# Shaping a minibinder against an SCP2 domain

A phenylalanine, flanked by tyrosines and another phenylalanine, marks the binding site on this target, an SCP2 domain-containing protein from Alphaproteobacteria. Several arginines and a glutamate add charge around the aromatic patch. The binder is a helical miniprotein of 91 residues.

Target sequence: MPSTEILDALNADPSVQRRLRFANCVFRIETGGDCWLLALQGGKVAPAPADAAADVTIRIAPEAWAAFQQPVPPPGCHDIYAMAETGRADVSGDFLTLFRYSYVLKDILQQLATGRMFG

Starting binder sequence: SIEISEEAKEALRFALGDNDDDELIERLARKILKRLKKVYDRYKSAIKGLRVFQRIVKKVALEEGVKEENIGSMMDIPVVAGTLLQDALNQ

Here is the predicted structure of the unmutated complex.
């Protein structure tokens, strides 16, 4: 499960609040042996209930997840679209939901993965 | 005709630098959606569809007189396409 301290920091960020204002979806993120179920709802990001159905599932190859966590990720591993376009991540589910939130999700995953807070 | 949601209009306002010209926002939303619908079925399940949709949003905004410096980053443009297409699918 992602750090509650970092989730609290994300939820205090006005940019995250605005970009998620109309959100009502669940992302399942499978990384390096972990599985995160993230609810994006009403301007916030939180762990989803364990039995929640995911609208989008993103399965990131372990080596890509490790590269994404580096301070300067290499090309092809620097965001969700790059990983998906190059076969380093598999995306299934509702692609419109992915298109709507993929960039805010990238920022969220960067903070959760590296432990850094943006803002 | 398709109802354009407040979510889609807000996304478009944000992508255009918090543009508050409601007539422009409505016109852009409808023109963008019209173009997106022509290609949606071809690209709806492909990651590369994001880039196609982004280009359409930017192209229509430029054609309607929005200056390039007032068009938001790539992060804002996919939200516009996604919300407009979702509006169409919900109706």
């Amino acid at each position: 499960m992602p750090s509650t301290e970092i989730l609290d920091a994300l939820n205090a960020d006005p940019s995250v609040q605005r970009r998620l204002r109309f959100a009502n979806c669940v992302f399942r993120i499978e990384t390096g042996g972990d599985c995160w179920l993230l609810a994006l709802q009403g301007g916030k990001v939180a762990p989803a209930p364990a039995d929640a159905a995911a609208d989008v599932t993103i399965r990131i190859a372990p080596e890509a997840w490790a590269a994404f966590q580096q301070p300067v990720p290499p090309p092809g591993c620097h965001d969700i679209y790059a990983m998906a376009e190059t076969g380093r991540a598999d995306v299934s589910g509702d692609f419109l939901t992915l298109f709507r939130y993929s960039y805010v999700l990238k920022d969220i995953l960067q903070q959760l993965a590296t432990g850094r807070m943006f803002g | 005709s398709i109802e354009i949601s407040e979510e889609a209009k807000e996304a478009l306002r944000f992508a255009l630098g918090d543009n508050d010209d409601d007539e422009l926002i409505e016109r852009l939303a409808r023109k963008i959606l019209k173009r997106l619908k022509k290609v949606y079925d071809r690209y709806k399940s492909a990651i590369k569809g994001l880039r196609v949709f982004q280009r359409i949003v930017k192209k229509v905004a430029l054609e309607e007189g929005v200056k390039e410096e007032n068009i938001g980053s790539m992060m804002d443009i996919p939200v516009v396409a996604g919300t407009l297409l979702q509006d169409a699918l919900n109706q």

Every structure and every effect on binding described here is computed rather than measured. Each candidate carries a pair of binder mutations and is compared with the current lead, the best design up to that point.

## Helix 3 and the aromatic patch

The first candidate combines I47->M in helix 3 with M74->Y in helix 4, and predicted affinity is essentially unchanged. I47 lies against target Y81, A84, E85, V91 and F95. Methionine, also hydrophobic but more flexible, covers much the same surface, trading E85 for L98. Position 74 only grazes target Y103 with either side chain. The starting design remains the current lead.

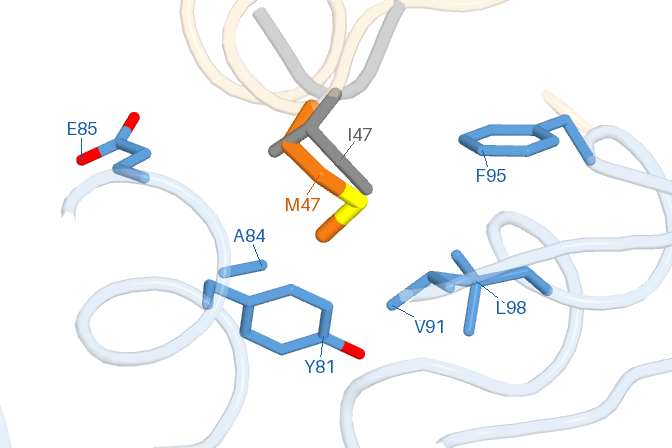
I47->M beside target Y81, A84, E85, V91, F95 and L98, with the old side chain gray, the new one orange and target residues blue. These views use one predicted model apiece and draw its polar contacts as dashes; the discussion ignores those that don't recur across predictions.

Pairing I47->M with R51->H, a turn along helix 3, also leaves predicted affinity about level. R51 forms a salt bridge with target E85, whereas histidine rests against that glutamate and hydrogen-bonds to it. Binder L50 loses target Y103, while P78 gains target F99. A hydrogen bond may be an adequate substitute for the charge pair, but neither mutation is kept.

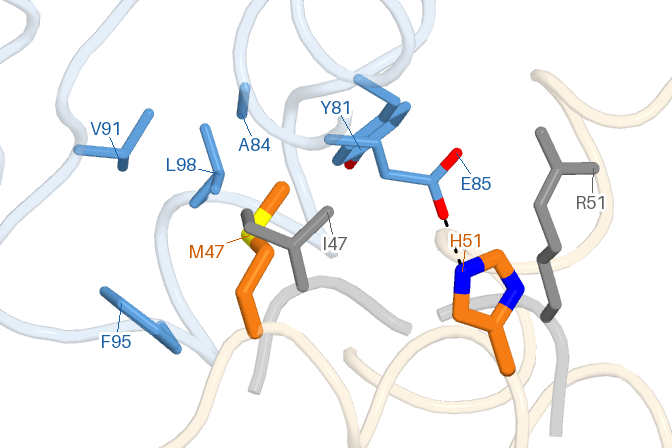
I47->M and R51->H with target Y81, A84, E85 and F95.

A46->V with L50->Q, both in helix 3, is predicted neither to stabilize nor to destabilize the complex. Valine, like alanine, just brushes target F95 and F99. L50 contacts target Y81, F99 and Y103, of which the polar glutamine retains only F99. The contacts do not explain why this loss is tolerated. The current lead stays.

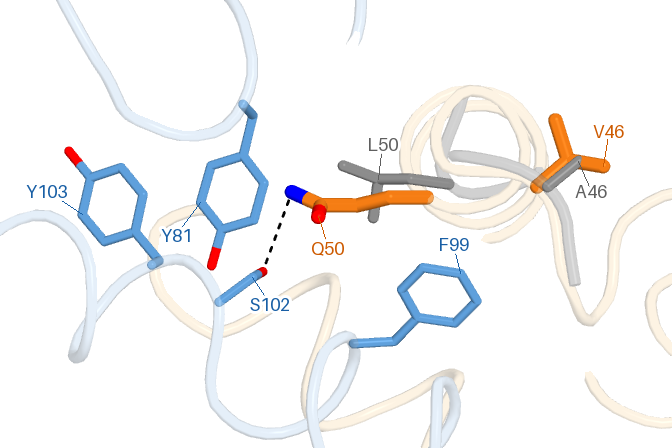
L50->Q and A46->V with target Y81, F99, S102 and Y103.

## The arginine cluster and the neighboring aromatic rings

With F14->E in helix 1 and P78->A in helix 4, predicted affinity increases greatly. F14 leans on target R18, while glutamate forms salt bridges with R18 and R19, matching the positive charge there. At position 78, proline touches target Y103, but alanine sits against Y81 and F99. Binder M75 also gains target Y81, S102 and K106, although binder D18 loses its bridge to target R18.

Charge pairing and a closer fit of helix 4 are both plausible causes, and this candidate cannot separate them. Both mutations enter the current lead.

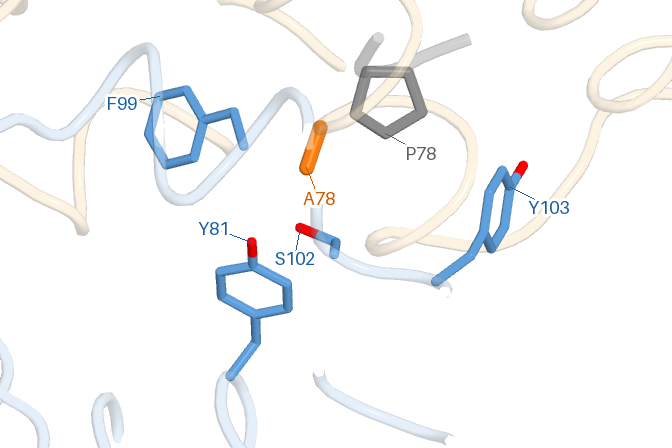
P78->A with target Y81, F99, S102 and Y103.

Next, G49->A and Q54->A in helix 3 are predicted to stabilize the complex. G49 has no lasting contact, but alanine's methyl group reaches target F95. Nearby, binder A46 settles against target V91, F95 and F99. Position 54 has no steady partner before or after. Alanine favors helices, especially compared with glycine, so a firmer helix may contribute alongside the added packing. Both mutations are carried forward.

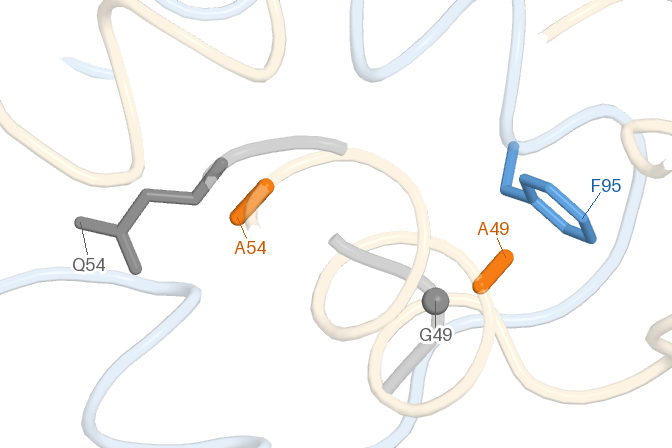
G49->A and Q54->A with target F95.

M75->F and V79->S, both in helix 4, decrease predicted affinity sharply. Phenylalanine keeps methionine's contacts with target Y81, S102, Y103 and K106 and adds target D79. Serine gives up valine's packing against target Y103 and hydrogen-bonds to the backbone of target F99 and R100. Elsewhere, binder E10 loses its bridge to target R18, and A46 loses target V91 and F99. The new contacts seem not to repay those disturbed, and the pair is dropped.

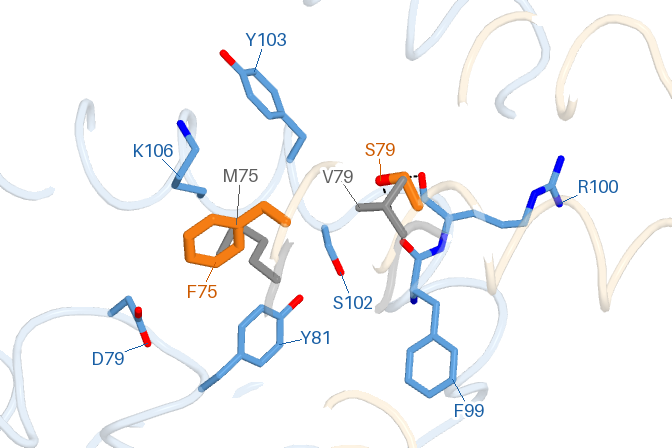
M75->F and V79->S with target D79, Y81, F99, R100, Y103 and K106.

The combination of K44->A, in the loop before helix 3, and A49->V is predicted to destabilize the complex strongly. Position 44 loses a glancing contact with target F95. Valine at 49, despite being larger than alanine, fails to keep the contact with that ring, and binder A46 loses target V91. A beta-branched side chain may fit this helical position poorly, though the lysine's removal could also matter. The current lead is unchanged.

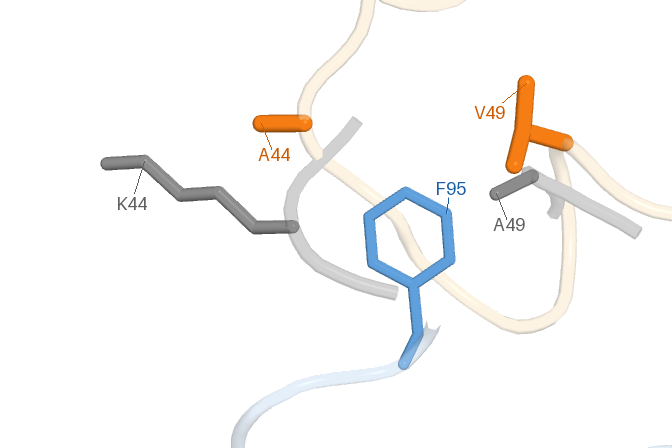
A49->V and K44->A with target F95.

## The interface rim and helix 4

Predicted affinity holds steady with E7->Q in helix 1 and Y40->K in a loop. Glutamine loses the salt bridge to target R100 and only skims target R21 and F22. Lysine abandons tyrosine's contact with target L96. Binder Q86 gains a hydrogen bond to R100, which may compensate in part. Both original contacts appear dispensable, but the candidate is not adopted.

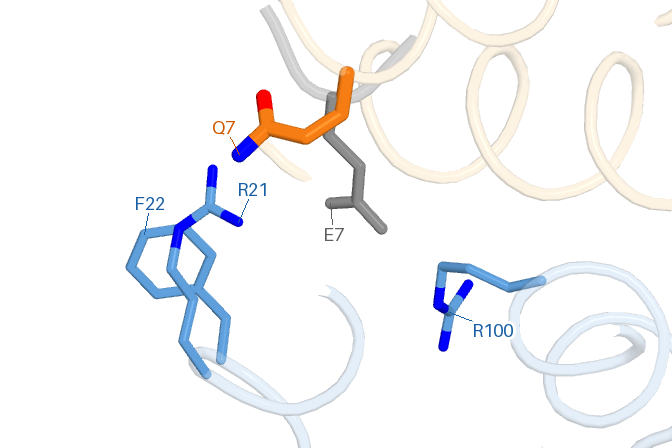
E7->Q with target R21, F22 and R100.

When E7->L accompanies A78->H in helix 4, predicted affinity decreases steeply. In the current lead, E7 pairs with target R100 and A78 nestles against target Y81 and F99. The candidate cannot be placed reliably on the target, so its contacts are unknown, and it is discarded. Since losing the charge at position 7 is tolerated in the previous candidate, crowding by histidine is the likelier explanation, though unproven.

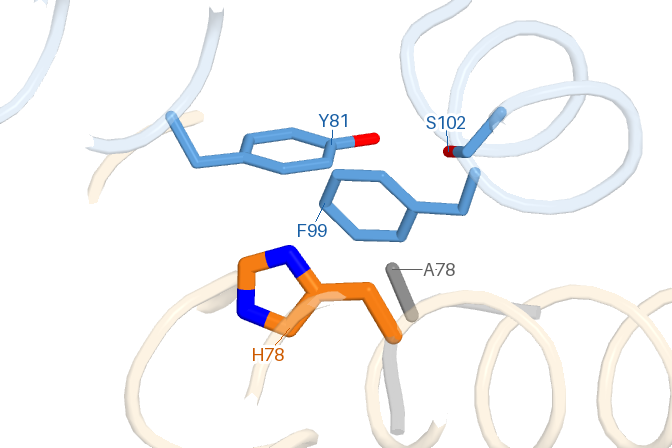
A78->H with target Y81, F99 and S102, the variant laid onto the earlier design's pose.

Y43->L, in the loop before helix 3, and V79->A in helix 4 together bring a large decrease in predicted affinity. Position 43 stays at the fringe of target F95. Alanine at 79 loses valine's contact with target Y103, while its backbone hydrogen-bonds to that of target F99. This echoes the serine variant and suggests that a backbone bond is a poor replacement for valine's hydrophobic packing. Neither mutation is retained.

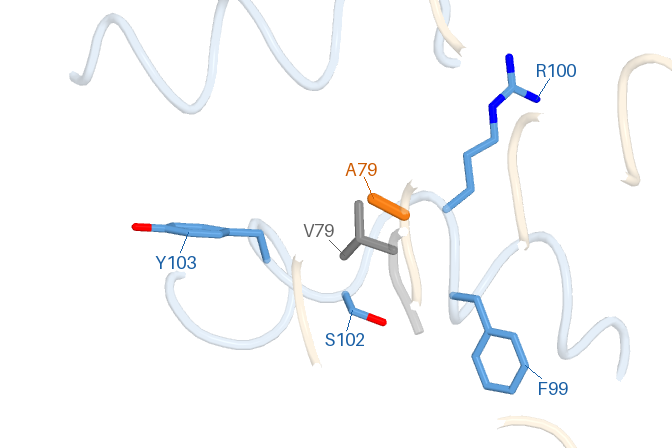
V79->A with target F99, R100, S102 and Y103.

A candidate bearing E10->Q in helix 1 and A78->K is predicted to destabilize the complex greatly. Neutral glutamine loses the salt bridge to target R18. Lysine keeps alanine's partners, target Y81 and F99, and reaches S102, but binder M75 loses target Y81 and A46 loses target V91. A long, charged side chain among these rings may displace its neighbors, although the lost bridge could share the blame. The current lead stands.

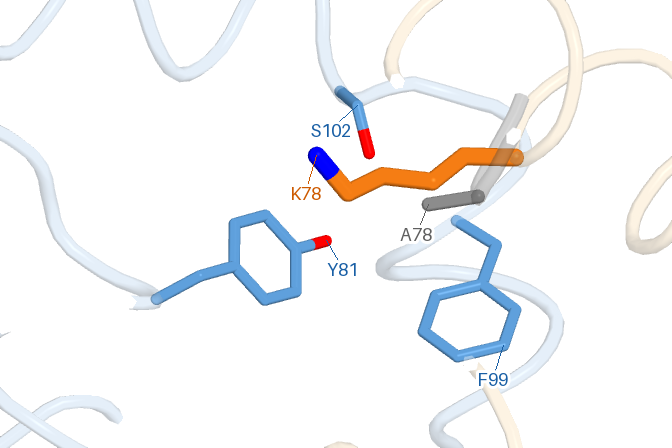
A78->K with target Y81, F99 and S102.

## Helices 3 and 4 around target Y81

Predicted affinity decreases heavily with I47->Y in helix 3 and V79->F in helix 4. In the current lead, I47 touches target Y81 and E85; tyrosine touches Y81 and A84. Phenylalanine at 79 leaves target Y103 for F22, R100 and Y101, and binder D76 loses its hydrogen bond to Y103. The larger rings seem to rearrange the interface at the expense of that tyrosine, and the pair is set aside.

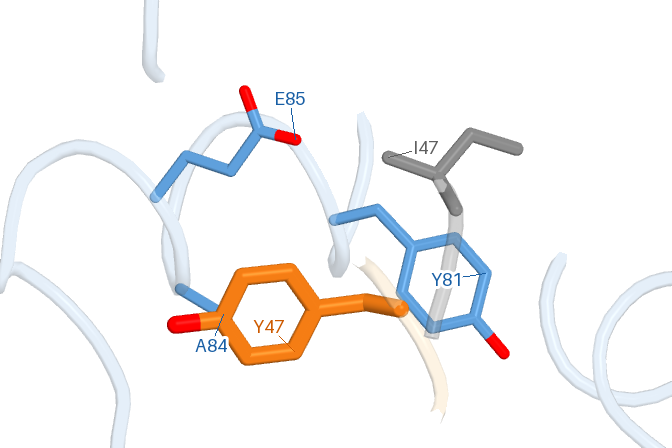
I47->Y with target Y81, A84 and E85, the old binder laid onto the new pose.

M75->L and V79->I in helix 4 are predicted to destabilize the complex. Leucine retains target Y81, Y103 and K106 but misses S102. Isoleucine still meets target Y103, while binder Q86 loses target R100. Both mutations preserve hydrophobic character, so shape probably matters here, perhaps through methionine's unbranched reach or valine's compactness. The current lead keeps both original residues.

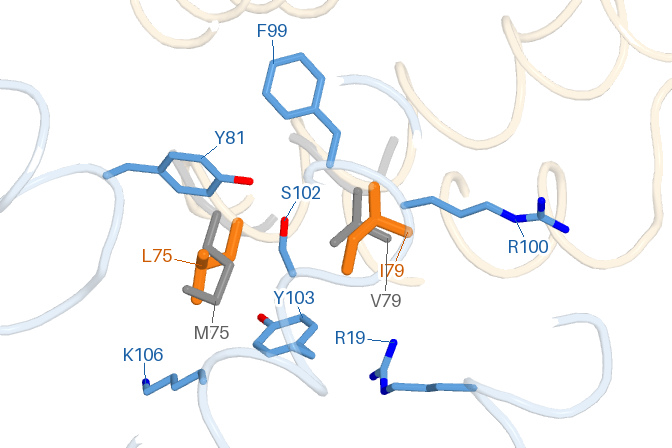
M75->L and V79->I with target Y81, F99, S102, Y103 and K106.

E10->I in helix 1 with I47->P in helix 3 makes no appreciable difference to predicted affinity. Isoleucine reduces the salt bridge with target R18 to a faint touch, and binder E14 loses its bridge to target R19. Proline keeps target E85 and exchanges Y81 for A84, while binder S73 gains a hydrogen bond to target Y103. The candidate is not kept, but it suggests that E10 is replaceable, pointing toward A78->K as the larger problem in that earlier pair.

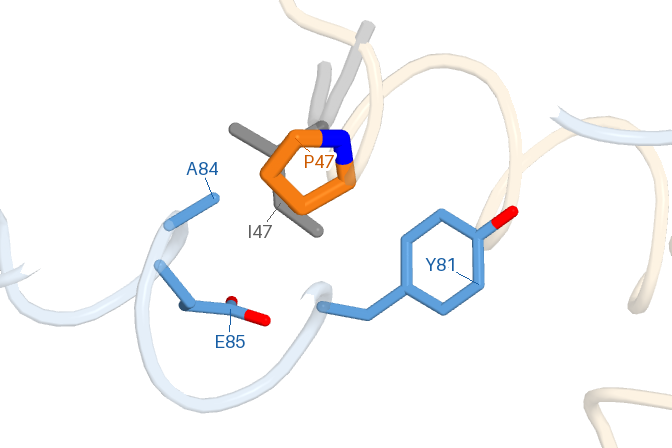
I47->P with target Y81, A84 and E85.

Introducing A46->G and R51->M into helix 3 decreases predicted affinity by a wide margin. Alanine's methyl group contacts target V91, F95 and F99, whereas glycine scarcely reaches F95. Methionine cannot reproduce the salt bridge to target E85, and binder I47 and A49 lose target E85 and F95 respectively. Helix 3 appears to lose both a hydrophobic and a polar anchor, with the share of each unresolved. Both mutations are rejected.

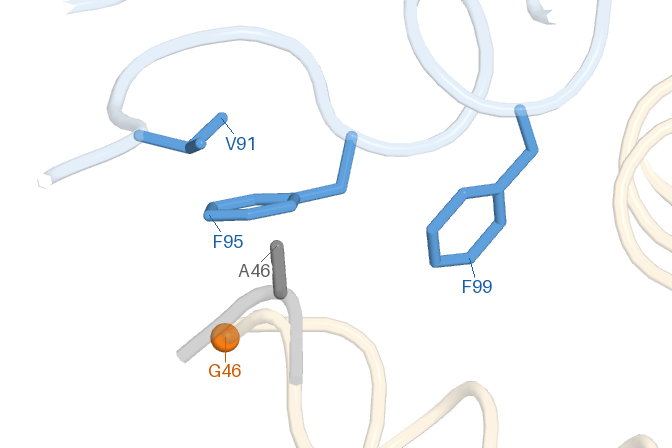
A46->G with target V91, F95 and F99.

With L50->A in helix 3 and A78->L in helix 4, predicted affinity decreases. Both positions still contact target Y81 and F99, but binder A46 loses F99, and binder M75 and D76 lose target Y103. Moving the leucine from one helix to the other seems to disturb the surrounding fit, consistent with the other enlargements at 78. The swap is not carried forward.

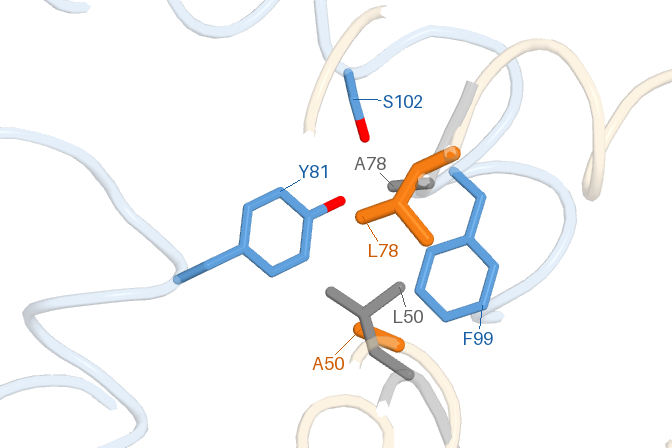
A78->L and L50->A with target Y81, F99 and S102.

## The interface as a whole

The best design carries F14->E, G49->A, Q54->A and P78->A. Its predicted affinity is far higher than that of the start, and its interface is modelled with confidence.

Final binder sequence: SIEISEEAKEALREALGDNDDDELIERLARKILKRLKKVYDRYKSAIKALRVFARIVKKVALEEGVKEENIGSMMDIAVVAGTLLQDALNQ

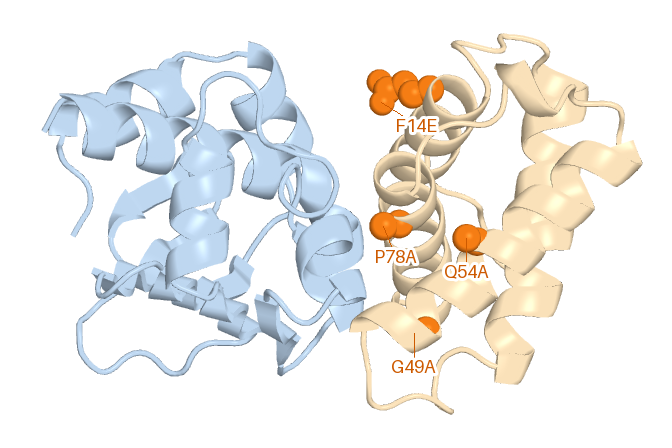
The final complex, with the target pale blue, the binder pale orange and side chains that differ from the start as orange spheres.

The predictions favor small, nonpolar side chains facing the target's aromatic rings: binder A46 and A49 at target F95, and A78 at target Y81 and F99. Binder L50 and F53 add cover over F99. On helix 4, they favor M75 stretched across target Y81, S102, Y103 and K106, with V79 against Y103 and D76 hydrogen-bonded to it.

Around this core, the favored design offers a polar partner to target E85 at position 51, where arginine or histidine serves, and glutamates toward the target's arginines. E14 arrives with the largest predicted gain, although individual helix 1 salt bridges can be lost without evident cost. Position 47 accepts methionine or proline, and positions 40, 50 and 74 also show some latitude.

The predictions disfavor candidates that enlarge A78, replace V79 with or without M75, put valine at 49, or strip both the methyl group at 46 and the polar group at 51. Because all mutations come in pairs, these preferences are inferences, best supported at 78 and 79, where several different substitutions point the same way.